# Side-chain substitutions in a nanobody against a U32 peptidase domain protein

The target was the U32 family peptidase C-terminal domain-containing protein from *Marinimicrobium alkaliphilum*.

Target sequence (possibly one domain of the protein): QQWVAEPVAEQGGWTEVDAKNGFAVGDRLTLLTPAGNHTFTPTALRDKTGQPIERAPGSGHRVQLQLPEGCEPSMALVVREL

Starting nanobody (numbered sequentially, not by an antibody scheme): QVQLVESGGGLVQAGGSLRLSCAASGYTDSILVVGWYRQAPGKERELVAGIKLAYGITYYADSVKGRFTISRDNAKNTVYLQMNSLKPEDTAVYYCAAFALLGEIRAYWGQGTQVTVSS

The predicted pose of the binder on its target:
Amino acid sequence: QQWVAEPVAEQGGWTEVDAKNGFAVGDRLTLLTPAGNHTFTPTALRDKTGQPIERAPGSGHRVQLQLPEGCEPSMALVVREL
Amino acid sequence: QVQLVESGGGLVQAGGSLRLSCAASGYTDSILVVGWYRQAPGKERELVAGIKLAYGITYYADSVKGRFTISRDNAKNTVYLQMNSLKPEDTAVYYCAAFALLGEIRAYWGQGTQVTVSS
């Protein structure tokens, strides 16, 4: 696993994350929470302005992704499966 | 290993206040997120409040907004939950939990502290 993002805000069904390492549409990601983990594959990403993108740059960029329904991101971290 | 120890629980009358403490030890610079969960008898454990340490971003469940405040003291490696205007519905075992980066992300839980709010 590689730590790729940390959720920082929610807006309109999208989760804004602070990217730590690069990741892309189609990567196998896991939302880690103290209560459990949820593996998902993002089908869409958006930049901080809401424009569609295929990959998140690392190094503190803000991007938006959608989490599986029922996931609470407030205490969560996002990792990419290697 | 990260260890978390909760304190500050007890019996209090409705309308009263308590402050819970979560003291962390072992690799404390690696802790990224700290949260308070509670579990009442017969109910599932629920997230009550949390703080993302690097960002200072806080989270509160709707049932506690305006009554509970999460805060931190970096010098003591301690996170607090100030609970005001307590209701009998707040009665539960309260747990501190943390995620830390130790080569990989790992979760740590305290043993819990009982909070009982009498009417």

All structures and binding effects described here were computed rather than measured.

## Mutant 1: E104L

Glu104, in the binder's CDR3, made no consistent contact with the target. As a result of E104L, predicted affinity was neither gained nor lost, and the starting design remained the running best. The leucine only grazed target Gln1, probably burying too little surface to matter.

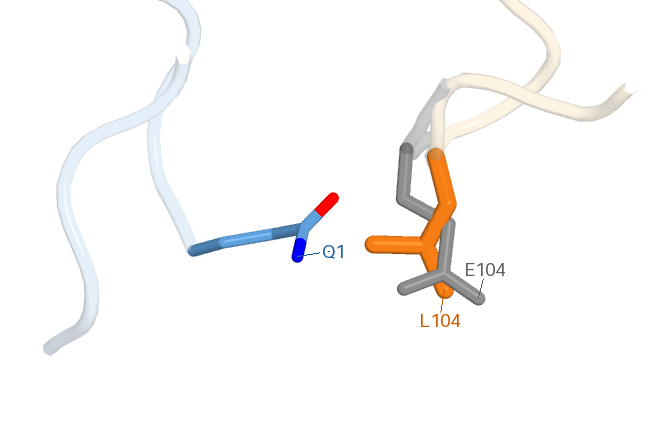
E104L is shown with the old side chain in gray, the new one in orange and target Gln1 in blue. These views use one predicted model apiece and draw its polar contacts as dashes; the text counts only contacts that most of the models share.

## Mutant 2: Y55W

Tyr55 in CDR2 lay against target Glu6 and Asp18 and hydrogen-bonded to Asp18 and Lys20. In the modelled complex, the Y55W mutant bound less favorably than the running best. Tryptophan could not be placed reliably. It is larger and lacks tyrosine's hydroxyl, so it may have suited this charged patch poorly.

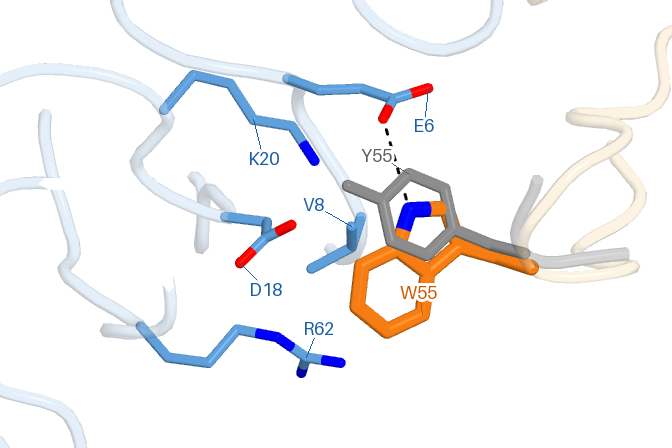
Y55W is shown with target Glu6, Val8, Asp18, Lys20 and Arg62.

## Mutant 3: K52R

Lys52 in CDR2 formed a salt bridge with target Glu6 and hydrogen bonds to the target backbone at Pro7 and Ala76. Once K52R was introduced, the nanobody became a far tighter binder in the prediction, and this mutant became the running best.

Arginine kept those interactions, packed against target Pro7 and added hydrogen bonds to the backbone of target Pro73 and Ser74. Binder Tyr37 also gained contact with target Met75. Arginine's flat guanidinium group donates hydrogen bonds over a wider span than lysine's amine, which probably suited this cluster of backbone carbonyls.

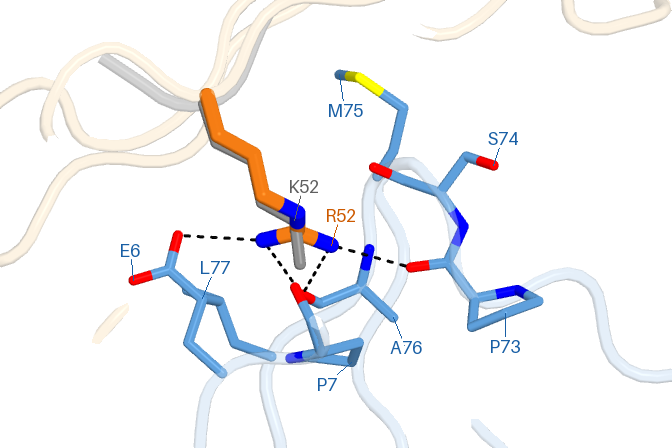
K52R is shown with target Glu6, Pro7 and Pro73 through Leu77.

## Mutant 4: A107E

In the running best, Ala107 of CDR3 rested on target Pro34. In terms of predicted binding, A107E was neither a gain nor a loss, and it was not kept. Glutamate merely brushed target Thr33 and Pro34, and binder Ala97 lost its contact with that proline. The new charge apparently found no partner.

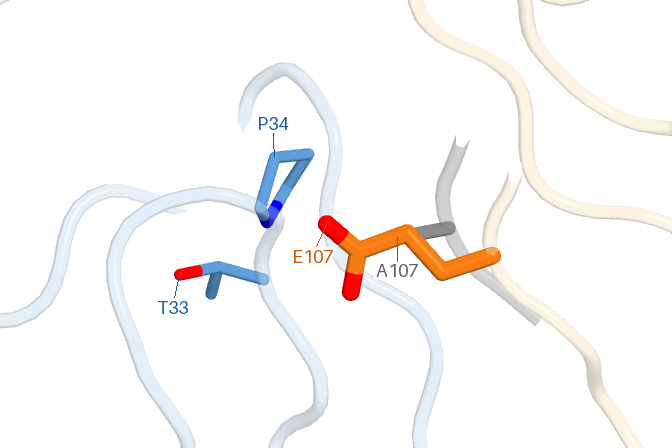
A107E is shown with target Thr33 and Pro34.

## Mutant 5: G50L

Gly50 in CDR2 made only glancing contact with target Met75. In the G50L mutant, the binder's predicted hold on the target was much weaker. No dependable binding arrangement emerged. Glycine may have left room for the target's methionine that leucine then obstructed.

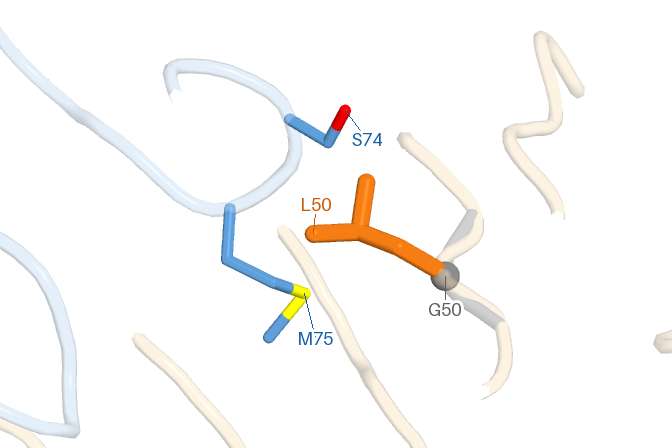
G50L, laid onto the earlier design's pose, is shown with target Ser74 and Met75.

## Mutant 6: V33Y

Val33 in CDR1 sat against target Met75. As a result of V33Y, a great deal of predicted affinity was lost. The mutant's placement was too uncertain to assign contacts, but an aromatic ring was plausibly too bulky for the site.

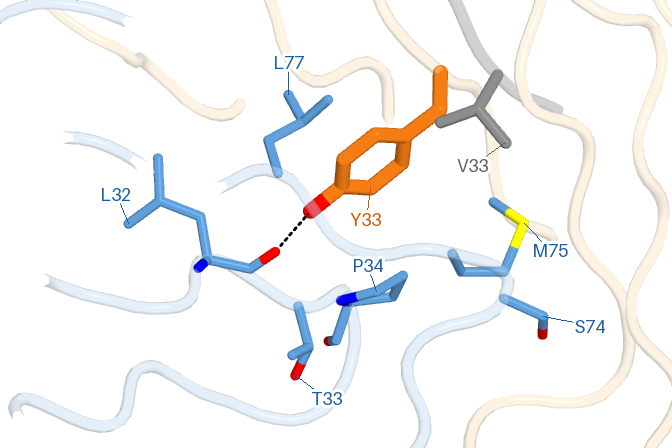
V33Y is shown with target Leu32 through Pro34, Ser74, Met75 and Leu77.

## Mutant 7: I57R

Ile57 in CDR2 made a nonpolar contact with target Val8. In the computed complex, the I57R mutant bound far less favorably than the running best. Arginine still touched that valine and even hydrogen-bonded to its backbone, but binder Tyr55 lost its bond to target Lys20. The added hydrogen bond probably could not repay placing a charge on a hydrophobic spot and disturbing a neighbor.

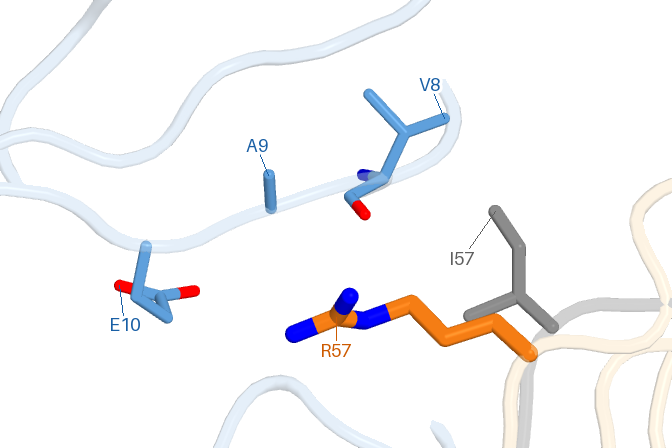
I57R is shown with target Val8, Ala9 and Glu10.

## Mutant 8: Y59I

Tyr59 in CDR2 lay across target Glu72 and Ser74. With Y59I introduced, the nanobody was predicted to be a weaker binder. Isoleucine retained only the serine contact, suggesting that the ring's reach was needed to cover this loop.

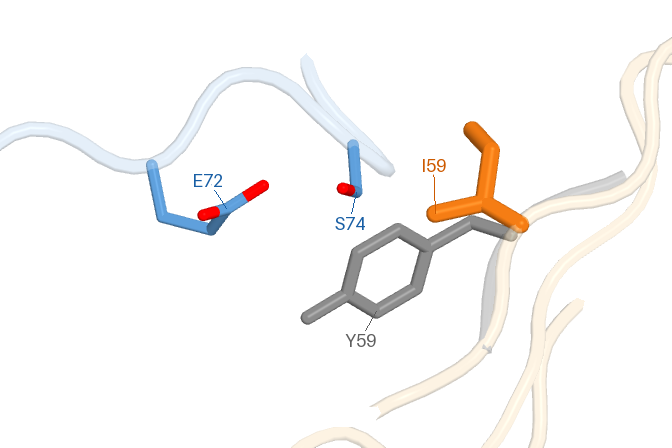
Y59I is shown with target Glu72 and Ser74.

## Mutant 9: F99M

Phe99 in CDR3 touched target Leu32, Thr33, Pro34 and Leu77. In terms of predicted binding, F99M was an improvement, and K52R+F99M became the running best.

Methionine kept the contacts with target Leu32 through Pro34 but gave up Leu77, so the contacts alone did not explain the gain. A flexible nonpolar chain may have fitted this surface more comfortably than a rigid ring.

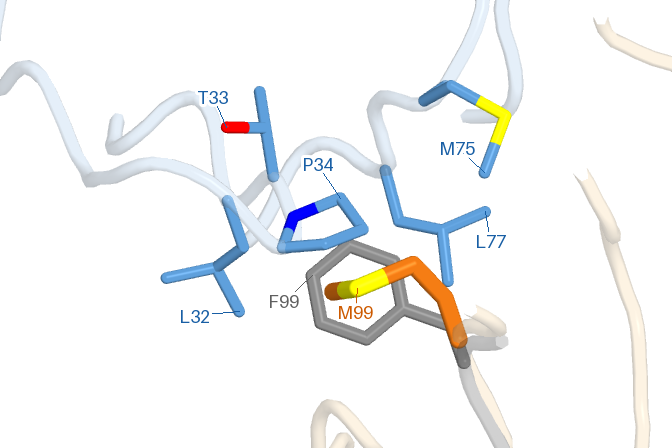
F99M is shown with target Leu32, Thr33, Pro34, Met75 and Leu77.

## Mutant 10: R52G

Arg52 in CDR2 engaged target Glu6 and the nearby target backbone. In the R52G mutant, the binder's modelled hold was far weaker. Glycine made no lasting contact, binder Tyr55 lost target Glu6 and Lys20, and binder Tyr37 lost target Met75. A new contact between binder Leu47 and target Ser74 did not compensate. The arginine thus appeared both to grip the target and to position it for other residues.

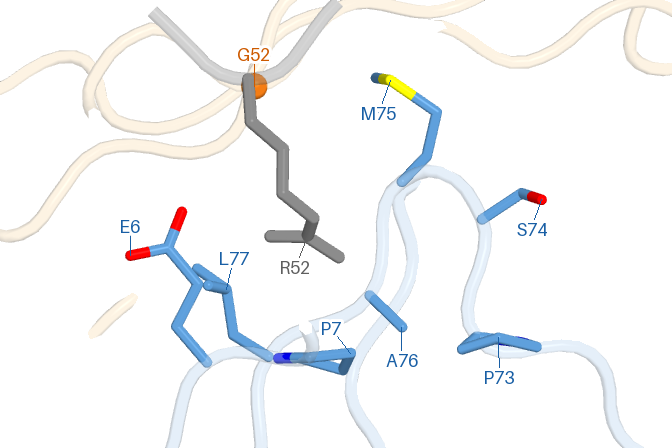
R52G is shown with target Glu6, Pro7 and Pro73 through Leu77.

## Mutant 11: A97S

Ala97, at the start of CDR3, touched target Pro34. A97S brought neither a gain nor a loss of computed affinity, so alanine stayed. Serine made the same contact, probably because it is similar in size.

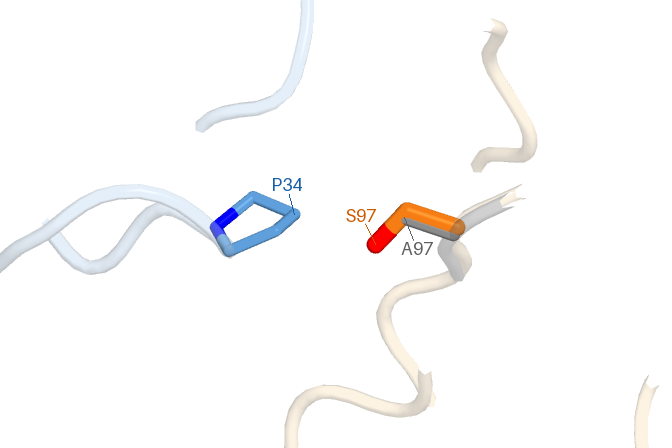
A97S is shown with target Pro34.

## Mutant 12: A107L

Ala107 in CDR3 still rested on target Pro34. In the modelled complex, the A107L mutant bound about as favorably as the running best and was not carried forward.

Leucine kept the proline contact, and binder Met99 gained target Ala76 and Leu77. In the binder's framework, however, Tyr37 lost target Ala35 and Trp109 lost its hydrogen bond to the backbone of target Pro34. These changes may have cancelled out.

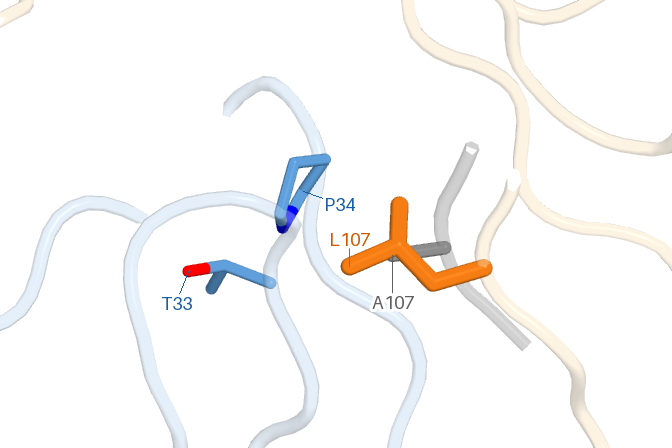
A107L is shown with target Thr33 and Pro34.

## Mutant 13: V33I

Val33 in CDR1 contacted only target Met75. Once V33I was introduced, the nanobody was predicted to bind neither more tightly nor more weakly, and valine was retained. Isoleucine additionally reached target Ala76 and Leu77, and binder Met99 also met that leucine. One more carbon seemed to fit, although the extra contacts brought no clear benefit.

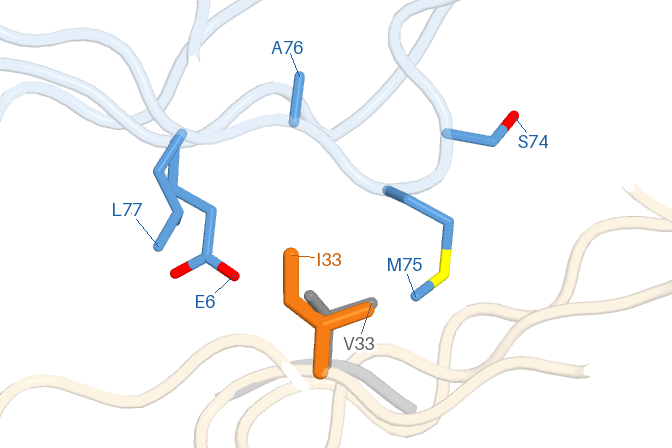
V33I is shown with target Glu6 and Ser74 through Leu77.

## Mutant 14: I105L

Ile105 in CDR3 nestled among target Trp3, Leu32 and Leu77. For computed binding, I105L was neither a gain nor a loss, and the running best stood. Leucine touched the same residues, suggesting that this hydrophobic patch accepted either branching pattern.

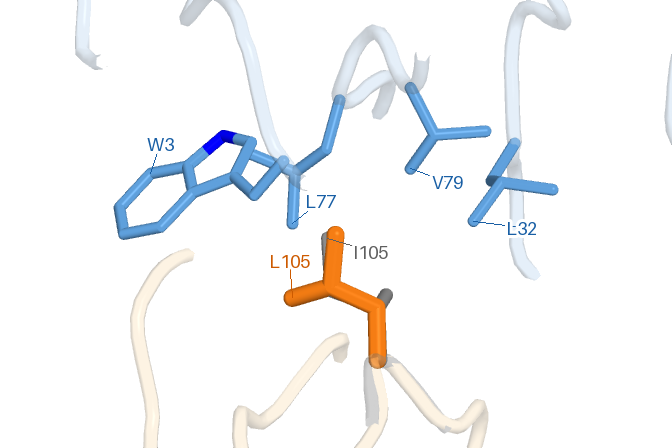
I105L is shown with target Trp3, Leu32, Leu77 and Val79.

## Mutant 15: V33R

Val33 in CDR1 offered target Met75 a small nonpolar partner. In the V33R mutant, the binder's predicted hold was weaker.

Arg33 kept the methionine contact, formed a salt bridge with target Glu6 and hydrogen-bonded to the target backbone at Pro7, Ser74 and Ala76. Meanwhile, binder Arg52 lost its salt bridge and packing with target Glu6 and its packing on Pro7, engaging target Val8 and Glu10 instead. The arginines probably competed for a site that was already well served.

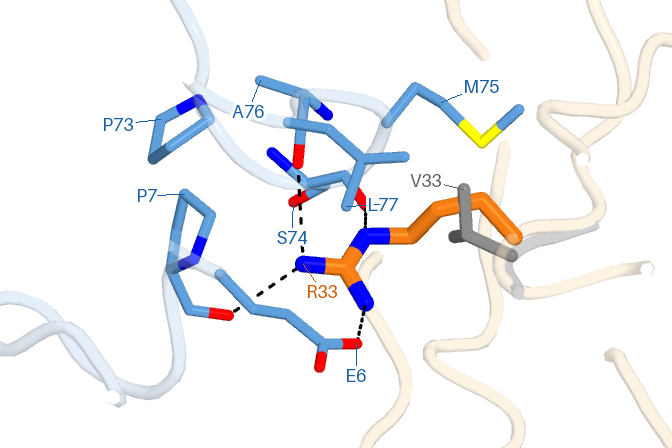
V33R is shown with target Glu6, Pro7 and Pro73 through Leu77.

## Mutant 16: V33Y

Binder Val33, beside target Met75, was again replaced by tyrosine, this time with F99M present. In terms of predicted binding, V33Y was a large step backward from the running best.

Here tyrosine touched target Pro34, Met75, Ala76 and Leu77 and hydrogen-bonded to the methionine's backbone. Binder Met99 gained target Leu77, but binder Tyr37 lost target Met75. Despite its added contacts, the ring likely crowded the packing around that methionine.

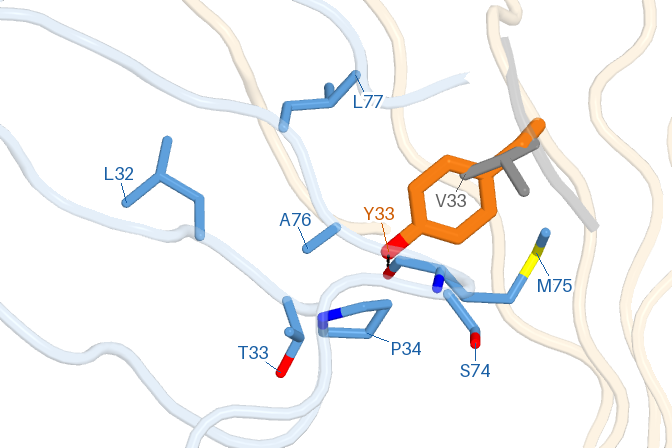
V33Y is shown with target Leu32 through Pro34 and Ser74 through Leu77.

## The resulting design

The best design overall was K52R+F99M. It was predicted to bind far better than the starting nanobody, with a confidently modelled interface.

Final sequence: QVQLVESGGGLVQAGGSLRLSCAASGYTDSILVVGWYRQAPGKERELVAGIRLAYGITYYADSVKGRFTISRDNAKNTVYLQMNSLKPEDTAVYYCAAMALLGEIRAYWGQGTQVTVSS

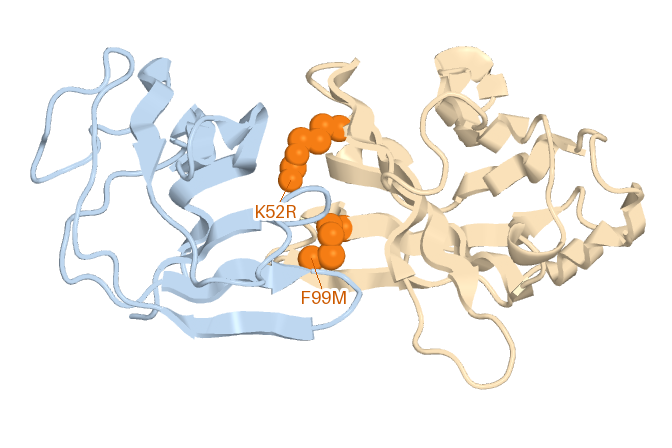
The whole final complex is shown with the target in pale blue, the binder in pale orange and the K52R+F99M side chains as orange spheres.

## What this target wanted from a binder

Above all, the predictions favored arginine at binder position 52, pairing with target Glu6 and bonding to the surrounding backbone. Nearby in CDR2, they favored Tyr55 for hydrogen bonds to target Asp18 and Lys20, nonpolar Ile57 against target Val8, and Tyr59 across target Glu72 and Ser74.

Around target Met75, which framework Tyr37 and Leu47 contacted, they favored leaving room, with glycine at binder position 50 and valine or isoleucine at 33. The target surface formed by Trp3, Leu32, Pro34 and Leu77 suited nonpolar partners, with methionine preferred to phenylalanine at binder position 99 and either isoleucine or leucine at 105. Binder Leu32, Leu101 and Trp109 also covered this surface but were never varied. Binder positions 97, 104 and 107 tolerated the substitutions tried without benefiting.

The predictions argued against bulky residues at binder positions 33 and 50, arginine at 33 or 57, tryptophan at 55, isoleucine at 59 and removal of the side chain at 52. They also cautioned against gaining new contacts at the expense of a neighbor's existing ones.